The binder covers a short run of helix and loop on bacterial arsenate reductase, where charged and polar side chains lie among aromatic and other hydrophobic ones. This binder is a nanobody, numbered sequentially along its chain, as is the target. All structures and outcomes here come from computer predictions, with nothing measured at the bench.

Target sequence: MSATPKVKIYHNPECGTSRNTLALIRNANIEPEIIEYLVNPPSKSELIQLIADAGLTVREAIRKNVDAYHDLELERDDWMDEQLLDFMLQHPILINRPFVVTELGTRLSRPSLK

Starting nanobody, the first running best: QVQLVETGGGLVQAGGSLRLSCATSGFTVSKNPVGWYRQAPGKERELVASIFTSGRTYYADSVKGRFTISRDNAKNTISLEMNSLKPDDTAVYYCNILGAGYYSANNWGQGTQVTVSS

This is the structural model for those sequences.
């Protein structure tokens, strides 16, 4: 145990799942790098990497129960992934949460996604 | 086959107005999110205005309050009313579908040149 694990969490403090995930990381005696993505959204290349590393499609990374999802008609099946990514960056509330990055991999920590 | 023909561009003094029109065929304007893009020399094409199937509209910050997108479902046309024009609005303007219905080809028209002199 020569080094403290580096952990990054893309966090929404108003989201219960995100808060619970942060608490679990801290209970393991790890202080993660916290990215409040609603204020400081990732770059397009960073978001692409997060989604790919998590083993998700772009659509699986989209939060559906928000006004922006319905207002932009994102349920339509004729959007290209690049367009969906642009919408997510323009409207960061659309980015599902929390993404957690460790040395062992990247995960989207949602109860329904395991 | 999708065809898009942009018209209405021209040379205008700063502060002036233009109305662009887009004649479309090969898709139904009322059933697809559509928009207007522009491309200035040496810059990437950017979306400046869009209208979704619900009628909801979105505008780039640089044109908000000055540009108005509309559609005529009976004529299958898309329009862009441009007011309070600035030299920075100088570009070739293009209309297109926002959705990915044309994955294998970009079906861009020739565009219409808008030139705003100071």
């Amino acid at each position: 145990m020569s080094a403290t694990p580096k952990v990054k969490i893309y966090h929404n403090p108003e989201c219960g799942t995100s808060r619970n995930t942060l608490a679990l990381i801290r209970n393991a005696n790890i202080e993660p790098e916290i990215i409040e993505y609603l204020v400081n959204p990732p770059s397009k290349s960073e978001l692409i990497q997060l989604i790919a590393d998590a083993g998700l499609t772009v659509r699986e990374a989209i939060r559906k129960n928000v006004d922006a999802y319905h207002d932009l008609e994102l349920e339509r099946d004729d959007w290209m992934d690049e367009q969906l990514l642009d919408f997510m960056l323009q409207h960061p509330i659309l980015i599902n949460r929390p993404f957690v990055v460790t040395e062992l991999g990247t995960r989207l920590s949602r109860p329904s996604l395991k | 086959q999708v065809q898009l023909v942009e018209t209405g561009g021209g040379l205008v003094q700063a502060g002036g107005s233009l109305r662009l029109s887009c004649a479309t065929s090969g898709f139904t304007v009322s059933k697809n999110p559509v928009g207007w893009y522009r491309q200035a020399p040496g810059k990437e094409r950017e979306l400046v205005a869009s209208i979704f199937t619900s009628g909801r509209t979105y505008y780039a910050d640089s044109v908000k309050g000055r540009f108005t997108i509309s559609r005529d479902n009976a004529k299958n046309t898309i329009s862009l009313e441009m007011n309070s024009l600035k030299p920075d609005d100088t570009a070739v303007y293009y209309c297109n579908i926002l959705g990915a219905g044309y994955y294998s080809a970009n079906n861009w028209g020739q565009g219409t040149q808008v030139t705003v002199s100071s």

## L98F and G99E

What do L98F and G99E do in CDR3? The binder's Leu98 packs against target Trp79 and hydrogen-bonds through its backbone to Gln83, while Gly99 grazes Asp78, Trp79 and Gln83. The predicted effect is negative, and the variant cannot be placed reliably. Crowding, or a new negative charge near Asp78, may be responsible.

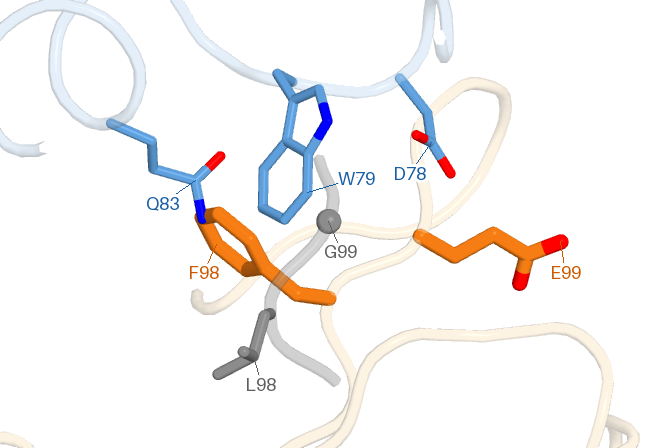
L98F and G99E overlaid on the earlier pose near Asp78, Trp79 and Gln83, with old side chains gray, new ones orange and target residues blue. Throughout, dashed lines are the polar contacts of just the one model drawn; the text counts only contacts that most of the models share.

## Y58S

What follows from Y58S in CDR2, where Tyr58 rests against target Leu72? Predicted affinity is lower, and no dependable pose emerges. In this setting, the ring probably supplies packing that serine cannot.

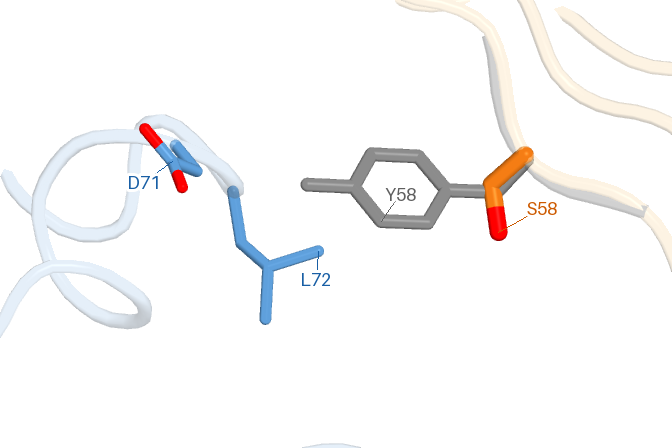
Y58S overlaid on the earlier pose beside Asp71 and Leu72.

## G101T

How does G101T affect CDR3, where Gly101 only brushes target Asp78? The modelled interface improves, making this the running best. Thr101 is just as lightly engaged, but the binder's Ala100 now packs against Asp78. Replacing a flexible glycine may steady the loop.

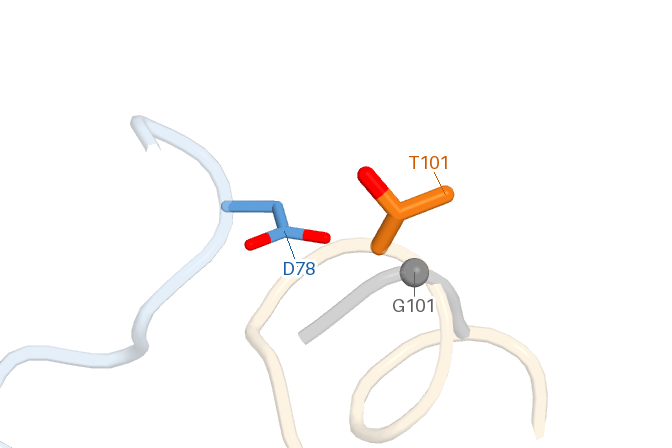
G101T beside target Asp78.

## A100S

What does A100S change next door? Ala100 makes a backbone-to-backbone hydrogen bond with target Asp78 and packs against it, Trp79 and Met80. Predicted affinity is essentially unchanged, so alanine stays. Ser100 keeps the Asp78 contacts without the other packing, which suggests that this packing matters little here.

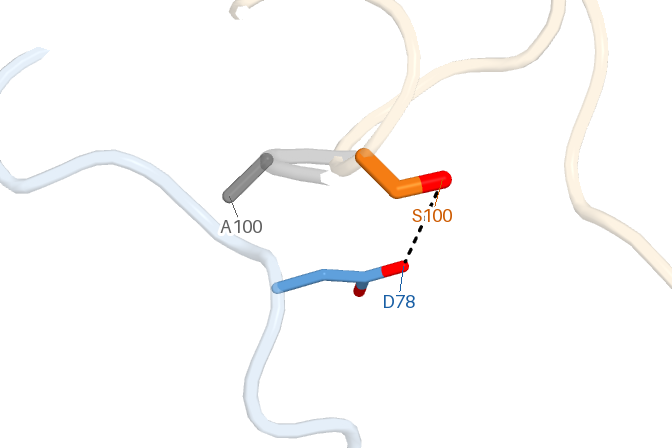
A100S near Asp78, with the old binder overlaid on the new pose.

## K31Y, T53N and R56I

How do K31Y in CDR1 and T53N and R56I in CDR2 fare together? Lys31 skims target Arg76, Thr53 packs against and hydrogen-bonds to Glu73, and Arg56 forms a salt bridge with Asp71. The modelled interface deteriorates sharply, leaving the pose uncertain. Disturbing the threonine's fit to Glu73 is one possible cause, though the mutations cannot be separated.

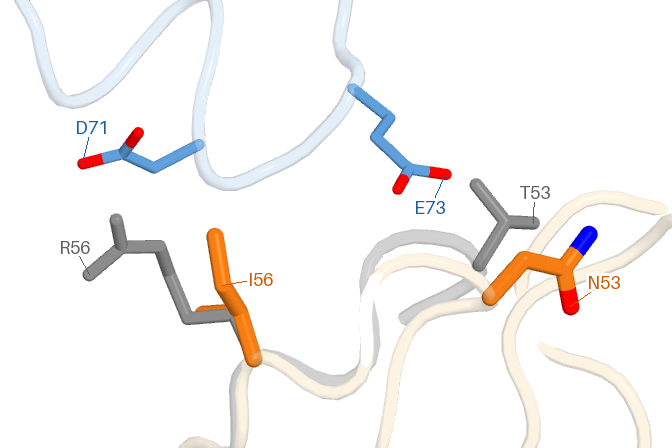
T53N and R56I overlaid on the earlier pose near Asp71 and Glu73.

## Y58S and A100S

What happens when Y58S and A100S are combined? Tyr58 now lies against target Leu72 and His91, and Ala100 against Asp78, Trp79 and Met80. Predicted affinity is higher, and both serines join the running best.

Ser58 lightly touches Phe87, Gln90 and His91, while Ser100 adds a hydrogen bond to the Asp78 backbone. Elsewhere, the binder's Ser54 bonds to the Asp71 backbone, Arg56 reaches Leu72, and Asn32 loses its bond to Arg76. Neither serine helped alone, although Y58S was tried before Thr101 arrived. Their value seems to depend on context, perhaps through a shift in how the binder sits.

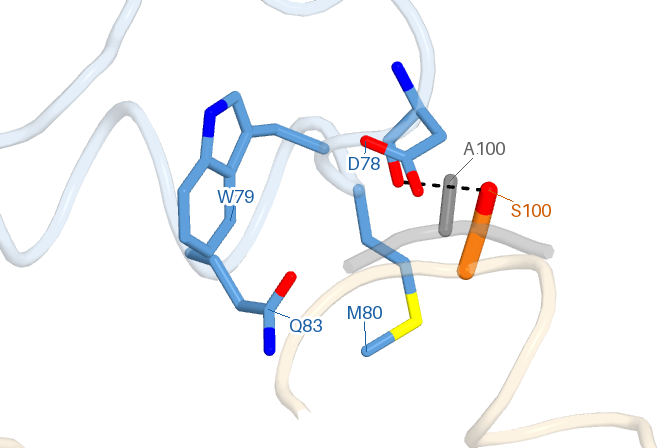
A100S among target Asp78, Trp79, Met80 and Gln83.

## P33Q and F52K

What comes of P33Q in CDR1 with F52K in CDR2? Pro33 contacts target Glu73, Arg76 and Trp79, and Phe52 nestles among Leu72, Glu73, Trp79 and Phe87. The predicted effect is strongly negative, with no settled binding position. A charged lysine is probably a poor substitute for a ring in this largely hydrophobic patch, and losing proline may also hurt.

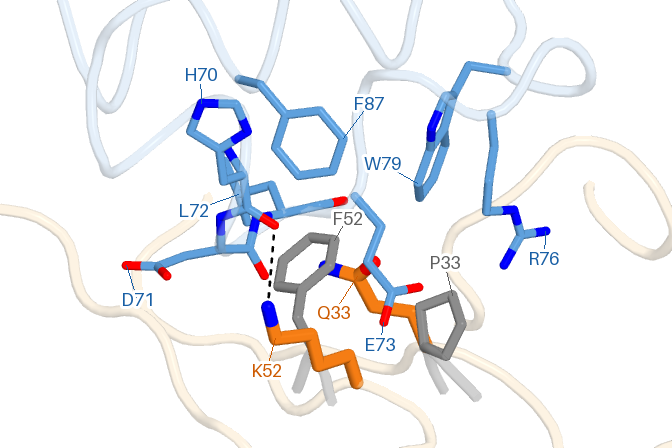
F52K and P33Q near Leu72, Glu73, Arg76, Trp79 and Phe87.

## Y59L and S100V

How does the interface respond to Y59L in CDR2 and S100V in CDR3? The Tyr59 backbone hydrogen-bonds to target Gln90, and Ser100 bonds to the backbone of Asp78. Predicted affinity is much lower, and the model cannot dock the variant with confidence. Valine lacks serine's hydroxyl and its branch may crowd the loop, but Leu59 could share the blame.

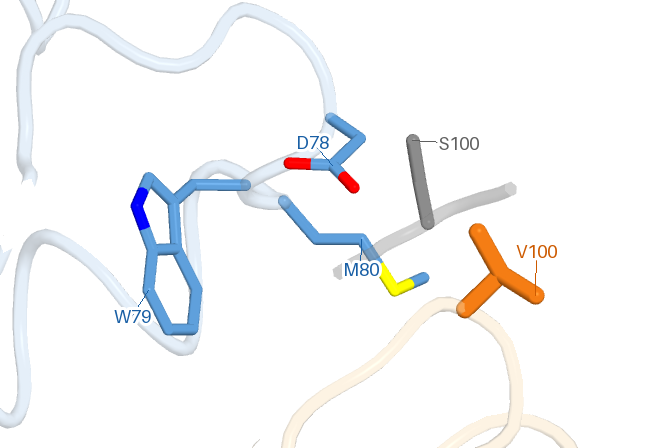
S100V beside Asp78, Trp79 and Met80.

## P33L and G99D

What is the effect of P33L with G99D? Pro33 sits against target Glu73, Arg76 and Trp79, while Gly99 lies at the edge of Asp78, Trp79 and Gln83. The modelled interface deteriorates greatly and yields no trustworthy pose. Proline and glycine both shape the backbone, so either loop may be distorted, and aspartate may also repel Asp78.

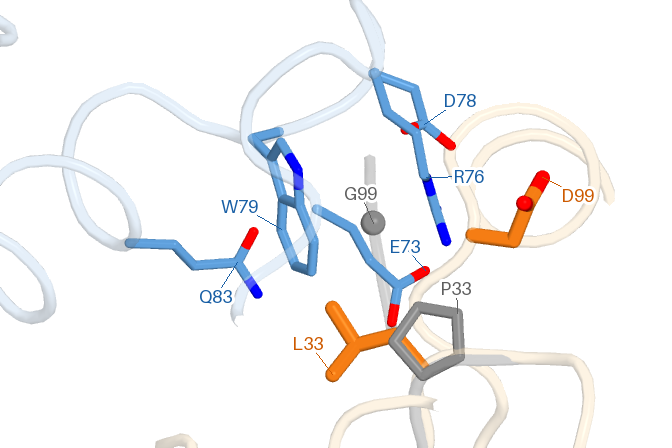
P33L and G99D overlaid on the earlier pose near Arg76, Asp78, Trp79 and Gln83.

## K31T and R56F

Where do K31T and R56F lead? Lys31 has no lasting target contact. Arg56 packs against Ala68, Asp71 and Leu72, with a salt bridge to Asp71 and a hydrogen bond to His91. The predicted effect is positive, and both mutations are carried forward.

Phe56 packs against Asp71 and Leu72, while Thr31 stays clear of the target. The binder's framework residue Leu47 gains packing with Asp86 and a backbone bond to Gln90, and Ser54 loses its bond to Asp71. The ring and the framework contacts plausibly outweigh the lost salt bridge, though R56F is not tested alone.

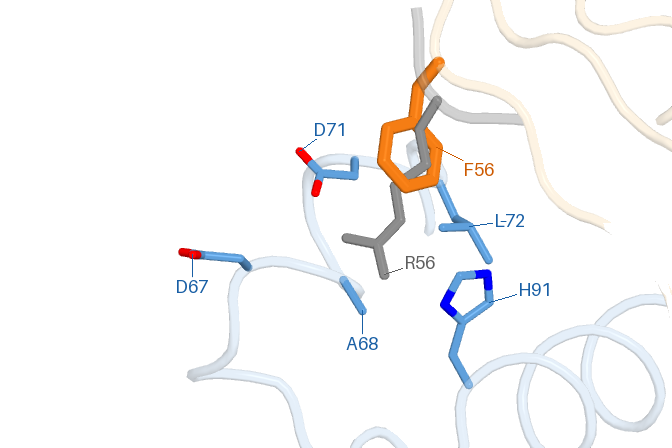
R56F near Ala68, Asp71, Leu72 and His91.

## F56R, S58Y and S100A

What if F56R, S58Y and S100A restore the starting residues? Phe56 covers target Asp71 and Leu72, Ser58 now hydrogen-bonds to Gln90 and His91, and Ser100 bonds to Asp78. Predicted affinity is far lower. The salt bridge returns, Tyr58 packs against Leu72 and His91, and Ala100 meets Met80, but the binder's Leu47 loses Asp86, Phe87 and Gln90. The larger CDR2 side chains may hold the framework away from the target.

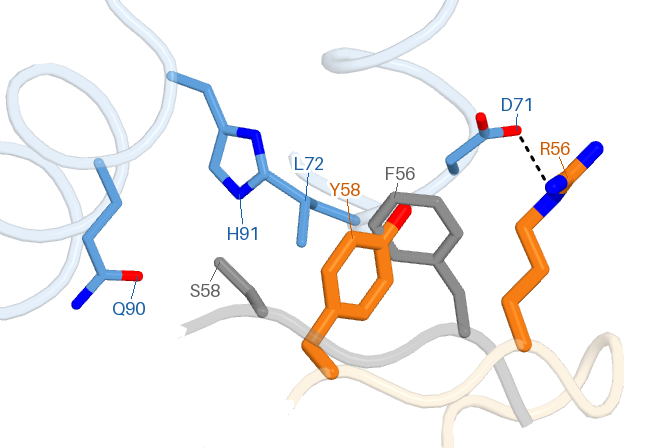
S58Y and F56R near Asp71, Leu72, Gln90 and His91.

## Y103L

What does Y103L do in CDR3, where Tyr103 leans on target Met80? The modelled interface deteriorates. Leu103 also packs against Met80, so the contacts alone do not explain the drop.

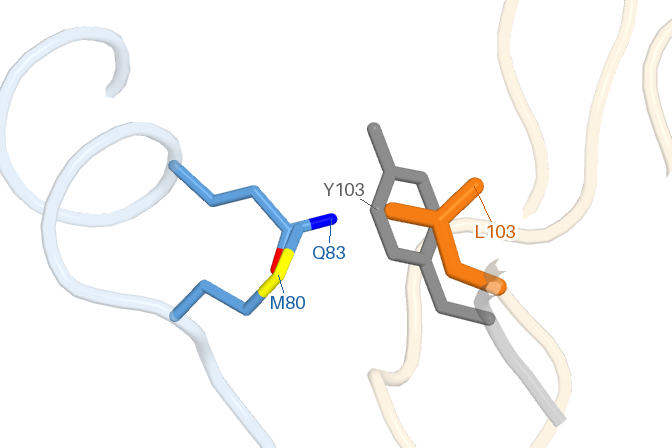
Y103L beside Met80 and Gln83.

## F52G and S58Y

How do F52G and S58Y play out in CDR2? Phe52 touches target Leu72, Glu73, Trp79 and Phe87, and Ser58 hydrogen-bonds to Gln90 and His91. The predicted effect is heavily negative, and the binder's placement becomes unreliable. Glycine probably leaves a hollow in the hydrophobic patch, while tyrosine may not fit where serine bonds.

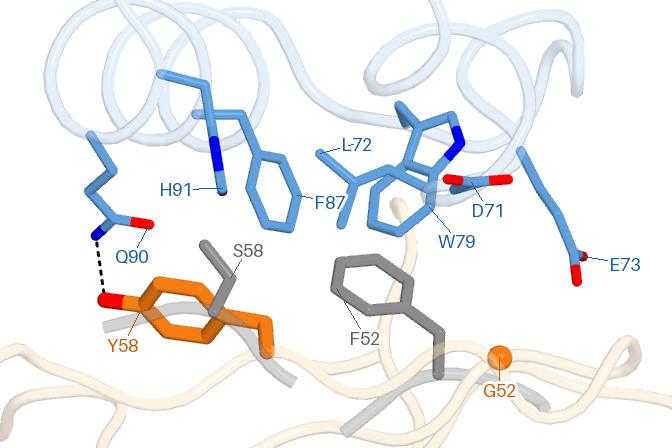
S58Y and F52G near Leu72, Trp79, Phe87, Gln90 and His91.

## N32Y, T57P and S104T

What do N32Y, T57P and S104T, one in each CDR, bring? None of the old residues keeps a steady hold on the target. Predicted affinity is higher, and all three mutations enter the running best.

Thr104 packs against Met80 and hydrogen-bonds to Gln83, Tyr32 grazes Arg76, and Pro57 makes no regular contact. Backbone bonds from the binder's Leu47 to Gln90 and Ser100 to Asp78 disappear. Threonine's methyl and hydroxyl suit its new neighbors and may explain the gain, though proline could also help by stiffening CDR2.

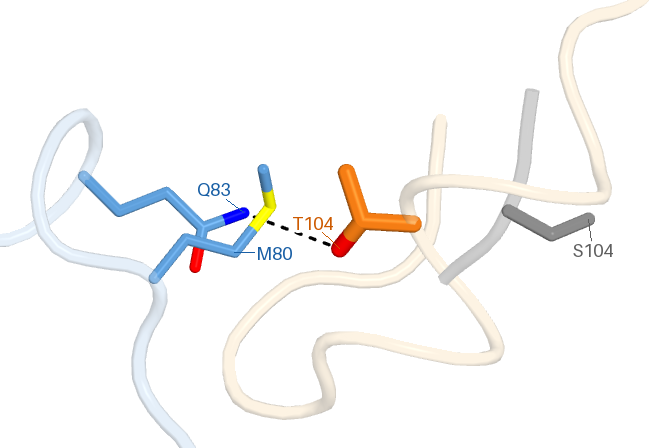
S104T beside Met80 and Gln83.

## P33M and G99Q

How does the binder take P33M and G99Q? Pro33 packs against target Arg76 and Trp79, and the Gly99 backbone now hydrogen-bonds to Gln83. The modelled interface deteriorates severely, without a convincing pose. Both newcomers are uncharged, so size or backbone shape seems a likelier cause than repulsion.

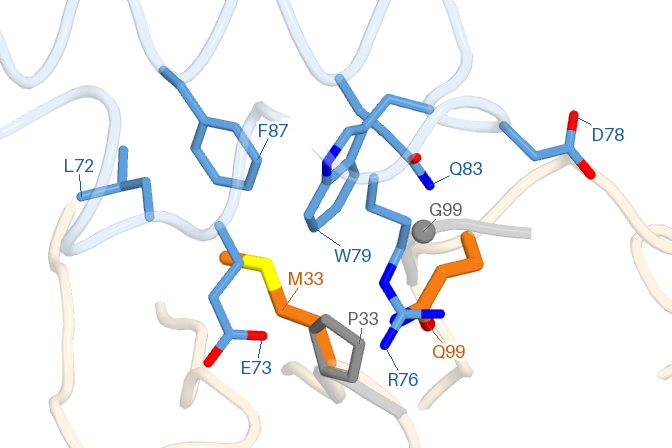
P33M and G99Q overlaid on the earlier pose near Arg76, Trp79 and Gln83.

## S100I and Y102W

What results from S100I and Y102W, at CDR3 positions that now only brush target Asp78? Predicted affinity is much lower. Ile100 remains in light contact, and Trp102 finds no stable partner. These small contact changes do not account for the loss, though added bulk might disturb the loop.

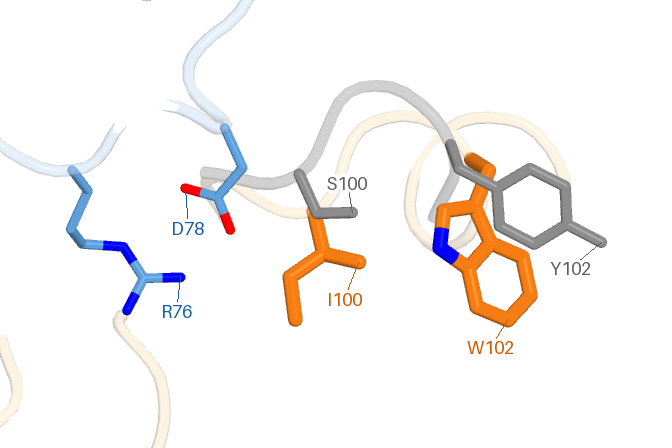
S100I and Y102W near Arg76 and Asp78.

## S58Y

What does S58Y do by itself, given that Ser58 hydrogen-bonds to target Gln90 and His91? The predicted effect is strongly negative, and no clear pose is found. This isolates position 58: tyrosine was preferred in the starting design, but the present arrangement seems to need a small polar residue.

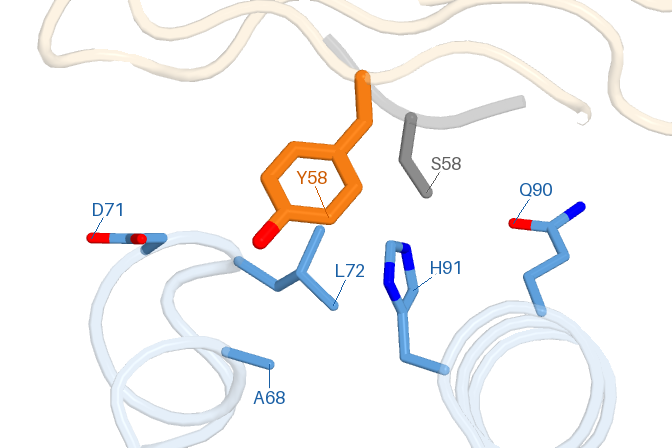
S58Y near Leu72, Gln90 and His91.

## F52I and S58Y

What about F52I alongside S58Y? Phe52 lies among target Leu72, Glu73, Trp79 and Phe87, and Ser58 bonds to Gln90 and His91. The modelled interface deteriorates badly, and the pose is again in doubt. Because S58Y alone causes a large drop, this variant says little about isoleucine except that it offers no rescue.

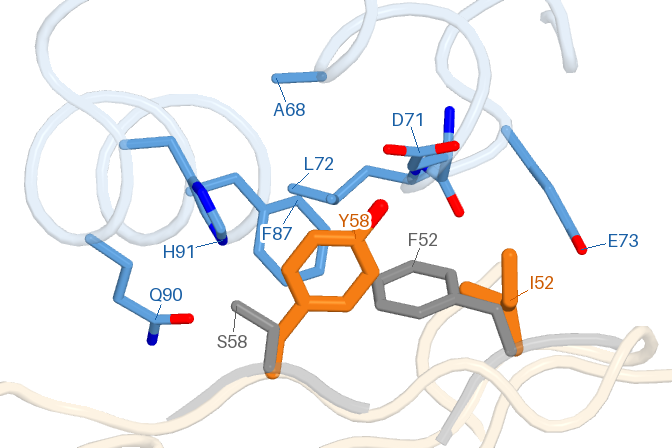
F52I and S58Y overlaid on the earlier pose near Leu72, Phe87, Gln90 and His91.

## What this target wants

The overall best design carries K31T, N32Y, R56F, T57P, Y58S, A100S, G101T and S104T. Its interface is confidently modelled, and its predicted affinity is far higher than at the start.

Final sequence: QVQLVETGGGLVQAGGSLRLSCATSGFTVSTYPVGWYRQAPGKERELVASIFTSGFPSYADSVKGRFTISRDNAKNTISLEMNSLKPDDTAVYYCNILGSTYYTANNWGQGTQVTVSS

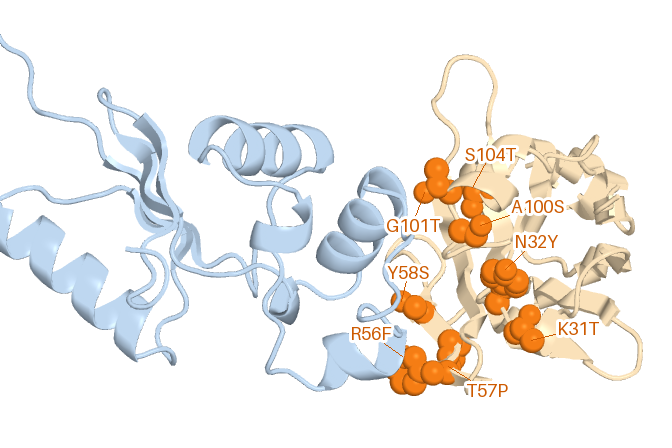
The final complex, with the target pale blue, the binder pale orange and side chains that differ from the start as orange spheres.

The predictions favor a hydrophobic center. The binder's Phe52 meets target Leu72, Trp79 and Phe87, Pro33 and Leu98 flank Trp79, and Phe56 covers Asp71 and Leu72. Framework Leu47 extends the packing to Asp86 and Phe87.

Around this center, they favor mostly small hydrogen-bonding residues: the binder's Thr53 and Ser54 at target Glu73, Ser58 at Gln90 and His91, and Thr101, now hydrogen-bonded to Asp78. Target Gln83 bonds with Thr104, framework Tyr37 and the Gly99 backbone, while Met80 contacts both CDR3 threonines. Binder Glu44 lies near target Glu82, a possible repulsion that remains untested.

The predictions argue against tyrosine at binder position 58 in this arrangement, and against leucine at 103. They also discourage replacing Pro33, Phe52 or Gly99, or putting a branched hydrophobic residue at 100, although those mutations were only tried alongside others.